The surface this nanobody covers on its target, a YlxR family protein from Anaerolineae, is one face of a helix and a short strand beside it. The helix presents glutamates at one end, histidines in the middle and an arginine at the other end, while the strand is rich in valine.

The target's sequence: MSGPTKRSRRPKHVPQRTCVVCREKTDKRQLTRIVYNDDVGVVVDPTGKLHGRGAYLCRKPTCWQKMAQGTVLDHALRTAIPPETKAELLHHYQTRLAIQPESVTGG

The starting nanobody: QVQLQESGGGLVQAGGSLRLSCAASGTDFSSYDMGWYRQAPGKQREWVAGISDDGRASYADFVKGRFTISRDNAKNTVFLQMNSLKPEDTAVYYCNRLKIGPEWARAPWGKGTQVTVSS

Computed backbone of the complex, before any changes:
Amino acid sequence: MSGPTKRSRRPKHVPQRTCVVCREKTDKRQLTRIVYNDDVGVVVDPTGKLHGRGAYLCRKPTCWQKMAQGTVLDHALRTAIPPETKAELLHHYQTRLAIQPESVTGG
Amino acid sequence: QVQLQESGGGLVQAGGSLRLSCAASGTDFSSYDMGWYRQAPGKQREWVAGISDDGRASYADFVKGRFTISRDNAKNTVFLQMNSLKPEDTAVYYCNRLKIGPEWARAPWGKGTQVTVSS
Repeated sequence: MSGPTKRSRRPKHVPQRTCVVCREKTDKRQLTRIVYNDDVGVVVDPTGKLHGRGAYLCRKPTCWQKMAQGTVLDHALRTAIPPETKAELLHHYQTRLAIQPESVTGG
Repeated sequence: QVQLQESGGGLVQAGGSLRLSCAASGTDFSSYDMGWYRQAPGKQREWVAGISDDGRASYADFVKGRFTISRDNAKNTVFLQMNSLKPEDTAVYYCNRLKIGPEWARAPWGKGTQVTVSS
């Protein structure tokens, strides 16, 4: 009698999304969702629960710089995004998302 | 009602300095990211600098280290120190809350403060 063939357990399926700039798929928890709807305009959606058209950006600084300088996000959200809105999104990245949560080990 | 009052503008020669102030009333802005914006005649308003609620700053590329944003949350006030001013910095300067998340709406824009840089 052959026993069951042992296989490595597959990791549980983790929801993945694609960064609209670099096109890489990763765990959506490592991505920032940006949403457009008529009520609030273009905003960061920290809970992932806002209604509207959404797009994801990864944590790479080059992706956020390209978002701010180009129209990839405009196309993904199917709306024209004012330059000041892109600058505010980049500010959010630079002041919150680029900072490592464990970076306070220095004295 | 929320009101924003900008001050500290004026006429200055290129290379000079000005310090802008933004006083808010009708709300406590200490939990918001705040920003400075500017608008020259015939141009769209553009973001200049932002500061997080805990004091972390970011700047538009054209600033190139010449400006410093700061805040004093106890006085409900935001500042913009502008050094090495250039004629292209001539504009009306405004402050406001950044609109980053769904619960952060703009306050009504203030009148702004005129900055004029002569060559």

Numbering runs sequentially along each chain, without an antibody scheme. All structures and binding outcomes here are computed predictions, and none has been measured. Each step makes one or more swaps in the working design, the best binder so far.

The first step is D33P, in the binder's CDR1 loop, where the aspartate hydrogen-bonds to target H91 and forms a salt bridge with target R96. The modelled interaction gets much weaker, and D33 stays. The variant has no reliable placement on the target, plausibly because proline can make neither bond and also constrains the backbone.

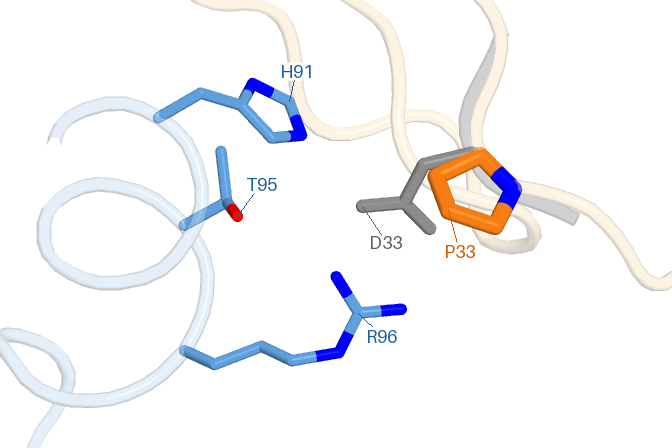
D33P overlaid on the working design's pose, with the old side chain gray, the new one orange, and target H91, T95 and R96 blue. Only one of the repeated predictions is pictured each time, with dashes for its possible hydrogen bonds; the text follows the consensus of the predictions, so the two can differ.

Next come D53Y, S58Y and R106K. In CDR2, binder D53 pairs with target R96 and S58 hydrogen-bonds to target H91, while R106 in CDR3 pairs with target E84 and E88. The trio is far inferior by the score and is dropped. The binder sits differently, with Y58 against target R59 and K60, Y53 grazing that arginine, and K106 lacking a consistent partner. Losing several polar links at once may undo the original fit.

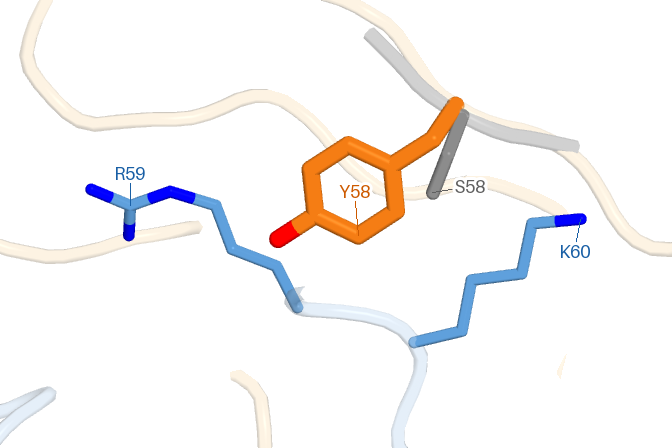
S58Y near target R59 and K60, with the earlier binder superimposed on the variant's pose.

Step three combines R56K, S58N and G101Y. Binder R56 lies against target T95 and bonds to its backbone, close to the positive target R96. S58 bonds to target H91, and G101 only brushes target V43 and V44. The result is superior by the score and becomes the working design. K56 still meets T95 without the close approach of like charges, N58 hydrogen-bonds to target H91 and Q94, and Y101 bonds to target H92 and R96. Any of the three could be responsible.

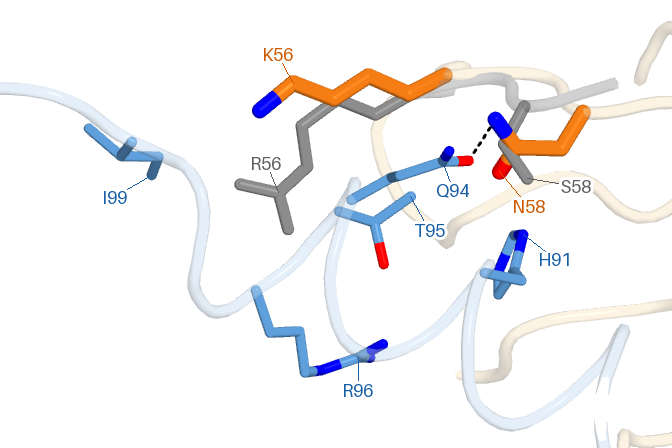
S58N and R56K beside target H91, Q94, T95 and R96.

S52K changes a CDR2 serine that now rests on target T95. By the score, lysine is far inferior, so serine remains. No convincing complex emerges, which suggests that a long, positive side chain fits poorly so close to the helix and its arginine.

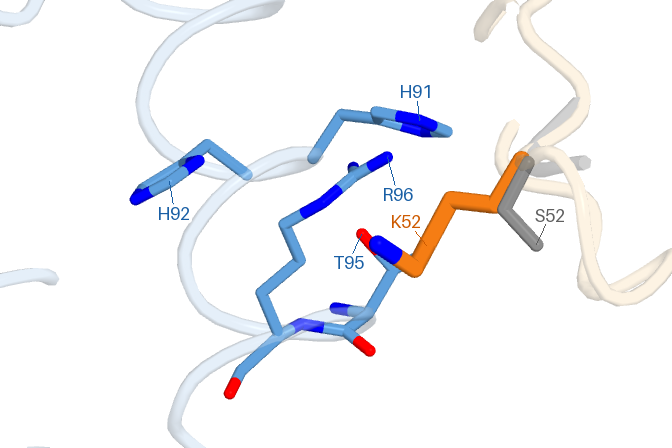
S52K placed on the working design's pose, facing target H91, H92, T95 and R96.

G50Q adds a side chain to a CDR2 glycine that just grazes target H91. This makes the modelled interaction much weaker, and the swap is discarded. The prediction settles on no dependable arrangement, perhaps because glycine leaves room that the helix needs.

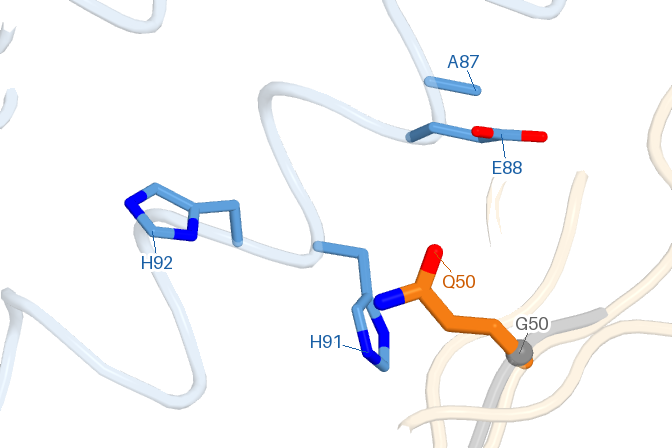
G50Q overlaid on the working design's pose, near target A87, E88, H91 and H92.

Step six tries G50D, S52A and I100Q. Binder G50 and S52 sit by target H91 and T95, respectively. I100, in CDR3, lies against target E88 and H92 and shares a backbone hydrogen bond with target V44. Far inferior by the score, the set is not kept. With no trustworthy pose, the cause is uncertain, though crowding at position 50 and lost hydrophobic packing at 100 are both candidates.

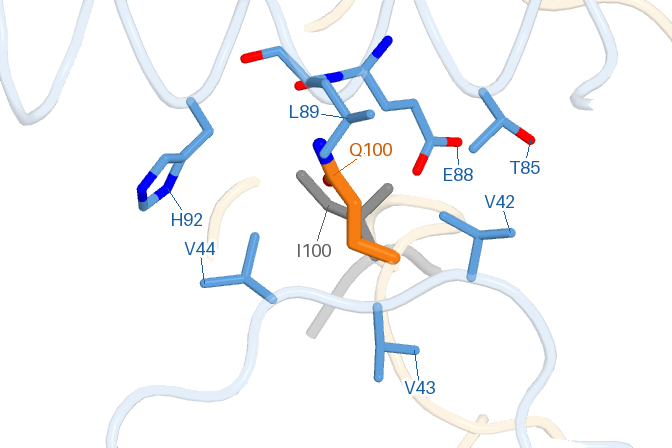
I100Q on the working design's pose, among target V44, E88, L89 and H92.

D53N removes the charge from a binder aspartate that by now only skims target R96. The modelled interaction gets stronger, and N53 is carried forward. Asparagine touches R96 just as lightly. Elsewhere, binder I100 trades packing on target E88 for V44, and binder N58 loses its bond to target Q94. These contacts do not explain the gain.

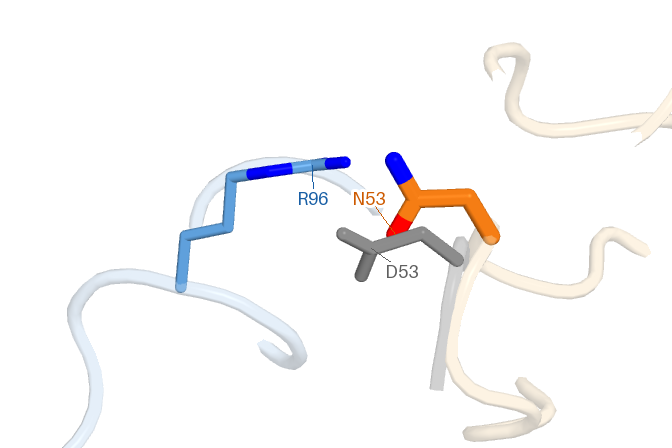
D53N next to target R96.

D33E and G50Y follow, lengthening the binder aspartate that holds target H91 and R96 and putting a ring on the glycine near H91. The pair proves far inferior by the score and is set aside. Y50 lies against target A87, E88 and H91 and bonds to the backbone of E84, but E33 has lost both the hydrogen bond and the salt bridge. The new contacts apparently fail to compensate, though either swap could have broken the old ones.

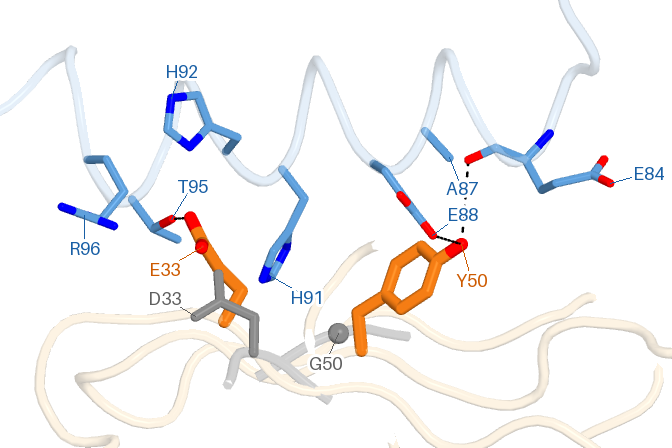
D33E and G50Y along target E84, A87, E88, H91 and R96.

Step nine brings K56R, L98Y and I100R. Binder K56 touches target T95, L98 nestles against target E88 and H91, and I100 meets target V44 and H92. The modelled interaction weakens sharply, and all three are dropped. No binding position is predicted with confidence. Since the starting design accommodates R56, suspicion falls on the two larger, more polar CDR3 residues.

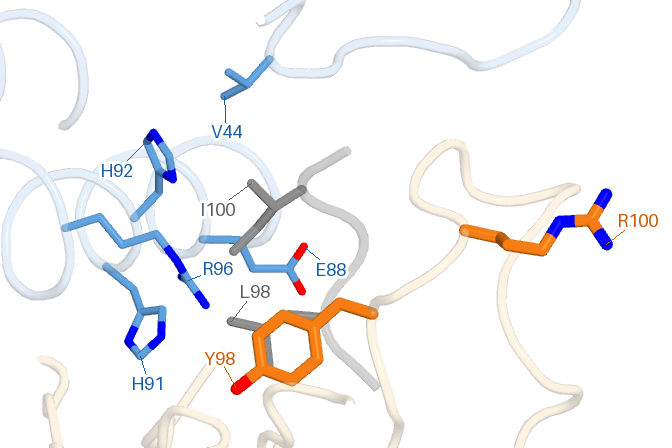
I100R and L98Y on the working design's pose, with target V44, E88, H91 and H92.

G50S, Y101P and R106Y arrive together. At this point binder G50 is near target H91, Y101 lies across target V44, P46 and H92, and R106 pairs with target E88. The variant is far inferior by the score, so the working design stands. The binder shifts to another pose, with S50 bonding to target E84, P101 on target V43 and Y106 on target V40. Losing the ring at 101 and the charge at 106 may both contribute.

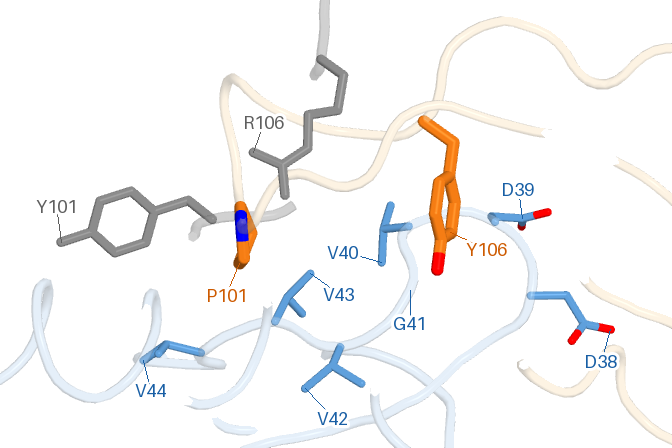
Y101P and R106Y beside the target stretch from D38 to V44.

Step eleven pairs K99I with Y101W. Binder K99 bonds to the backbone of target V40 and, through its own backbone, to target E88, while Y101 covers target V44, P46 and H92. A much weaker modelled interaction rules the pair out. The complex is too uncertain to read, but branched isoleucine or bulky tryptophan might distort CDR3.

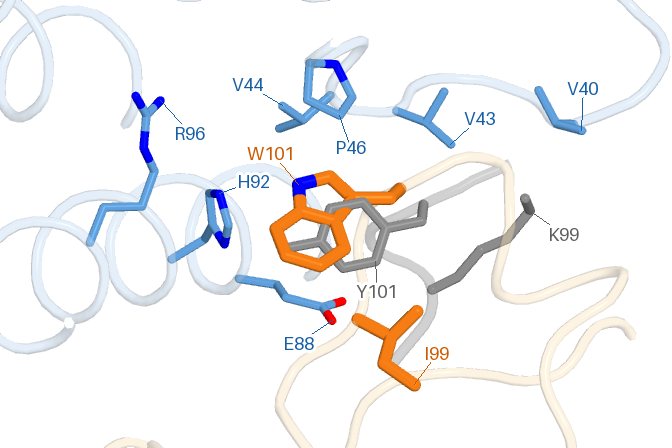
Y101W and K99I with target V40, V44, P46, E88 and H92.

I51L and K99R alter a CDR2 isoleucine that hardly reaches target H91 and the lysine linked to target V40 and E88. The score is essentially unchanged, and neither is adopted. L51 remains peripheral, and R99 keeps the backbone bond to E88 while losing the bond to V40, which therefore looks dispensable.

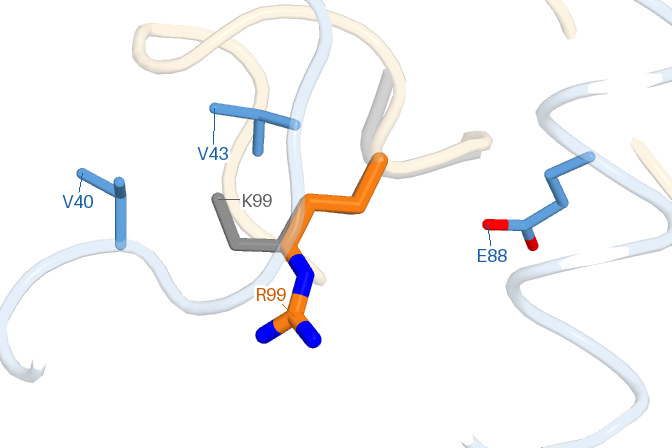
K99R near target V40, V43 and E88.

N58Y replaces the binder asparagine that bonds to target H91 and leans on Q94. The modelled interaction becomes far weaker, so N58 stays. No credible pose is found. Tyrosine here also features in step two, and its ring is probably too large for a site that accepts serine and asparagine.

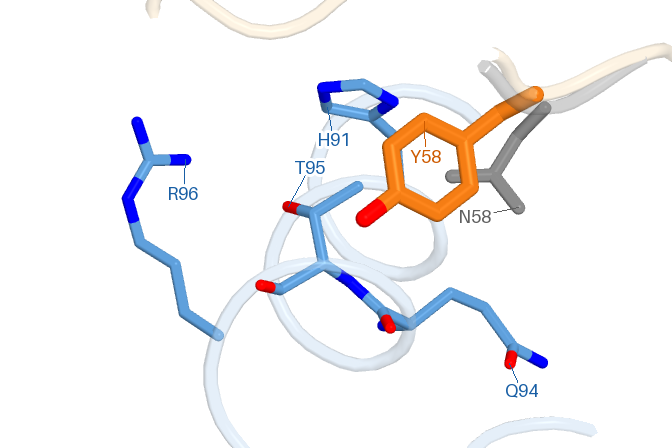
N58Y superimposed on the working design's pose, by target H91, Q94, T95 and R96.

Step fourteen makes K56I, N58S and K99R, at binder positions that contact, in turn, target T95, target H91 and Q94, and target V40 and E88. The variant is about level by the score, leaving the working design as it is. Each new residue keeps its predecessor's contacts, which likely explains the tolerance.

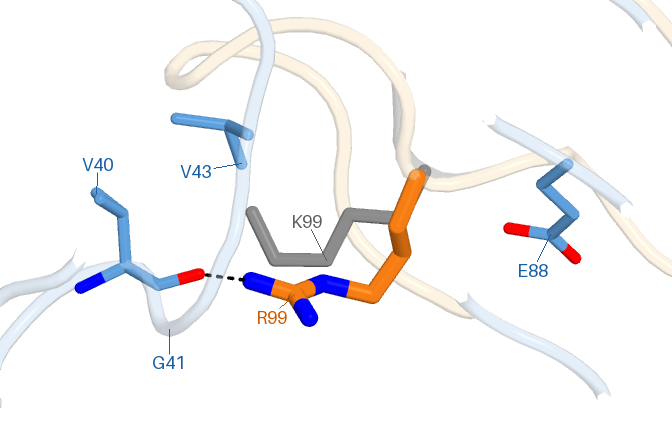
K99R with target V40, G41, V43 and E88.

L98I and Y101R change the binder leucine against target E88 and H91 and the tyrosine over target V44, P46 and H92. This pair is inferior by the score and is left behind. I98 packs as leucine does, but R101 keeps only V44 and brings positive charge near target R96. Binder R106 also loses its salt bridge to target E88. Repulsion and lost ring packing are plausible causes, though neither swap is tested alone.

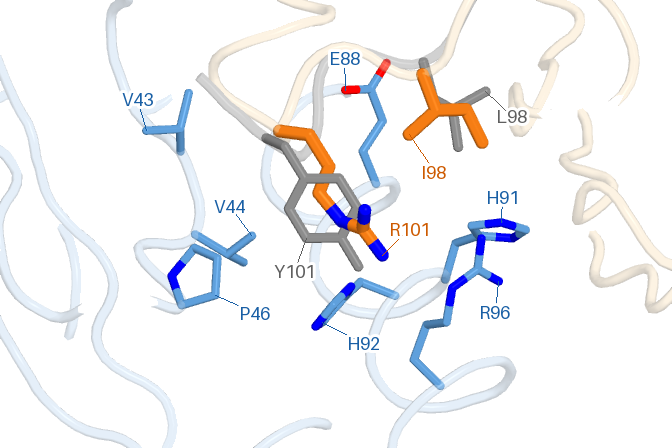
Y101R and L98I among target V44, P46, E88, H91, H92 and R96.

A57T and A107S change alanines in CDR2 and CDR3 that have no lasting contact with the target. The modelled interaction gets stronger, and both are kept. Neither new residue finds a steady partner. However, binder N58 regains its bond to target Q94, and I100 gains packing and a backbone bond with target E88, while some contacts with target V40 and V44 disappear. The effect may be indirect, through loop shape.

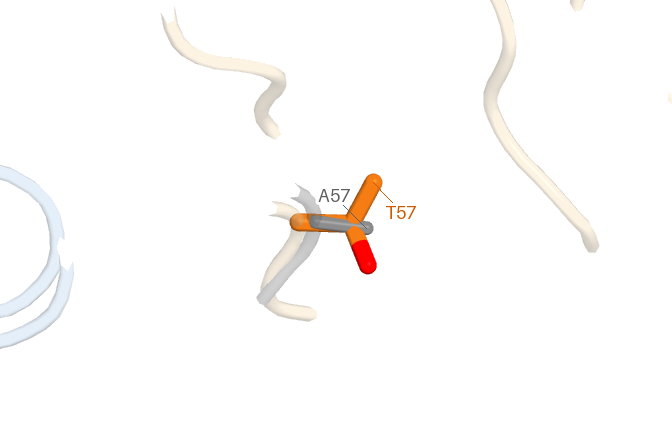
A57T, with no target residue close enough to draw.

That variant is the best overall. It carries D53N, R56K, A57T, S58N, G101Y and A107S, is far superior to the start by the score, and has a confidently predicted interface.

Its sequence: QVQLQESGGGLVQAGGSLRLSCAASGTDFSSYDMGWYRQAPGKQREWVAGISNDGKTNYADFVKGRFTISRDNAKNTVFLQMNSLKPEDTAVYYCNRLKIYPEWARSPWGKGTQVTVSS

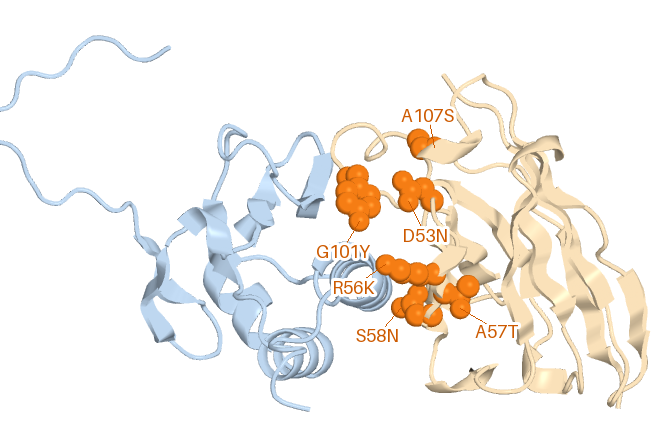
The whole final complex, with the target pale blue, the binder pale orange and the side chains that differ from the start as orange spheres.

Against this target, the predictions favor compact polar side chains along the helix: aspartate at binder position 33 for target H91 and R96, and asparagine or serine at 58 for H91 and Q94. The binder's framework aromatics Y37 and W47, never varied, cover the region around target E88. In CDR3, the models favor aliphatic residues at 98 and 100, a backbone bond from 100 to target V44, and tyrosine at 101 against target H92.

Binder positions 56 and 99 allow some variety, and neutral asparagine is preferred to aspartate at 53. The predictions argue for keeping glycine at 50 and a small residue at 52, and for avoiding proline at 33, a bulky ring at 58 and, more tentatively, positive charge near target R96.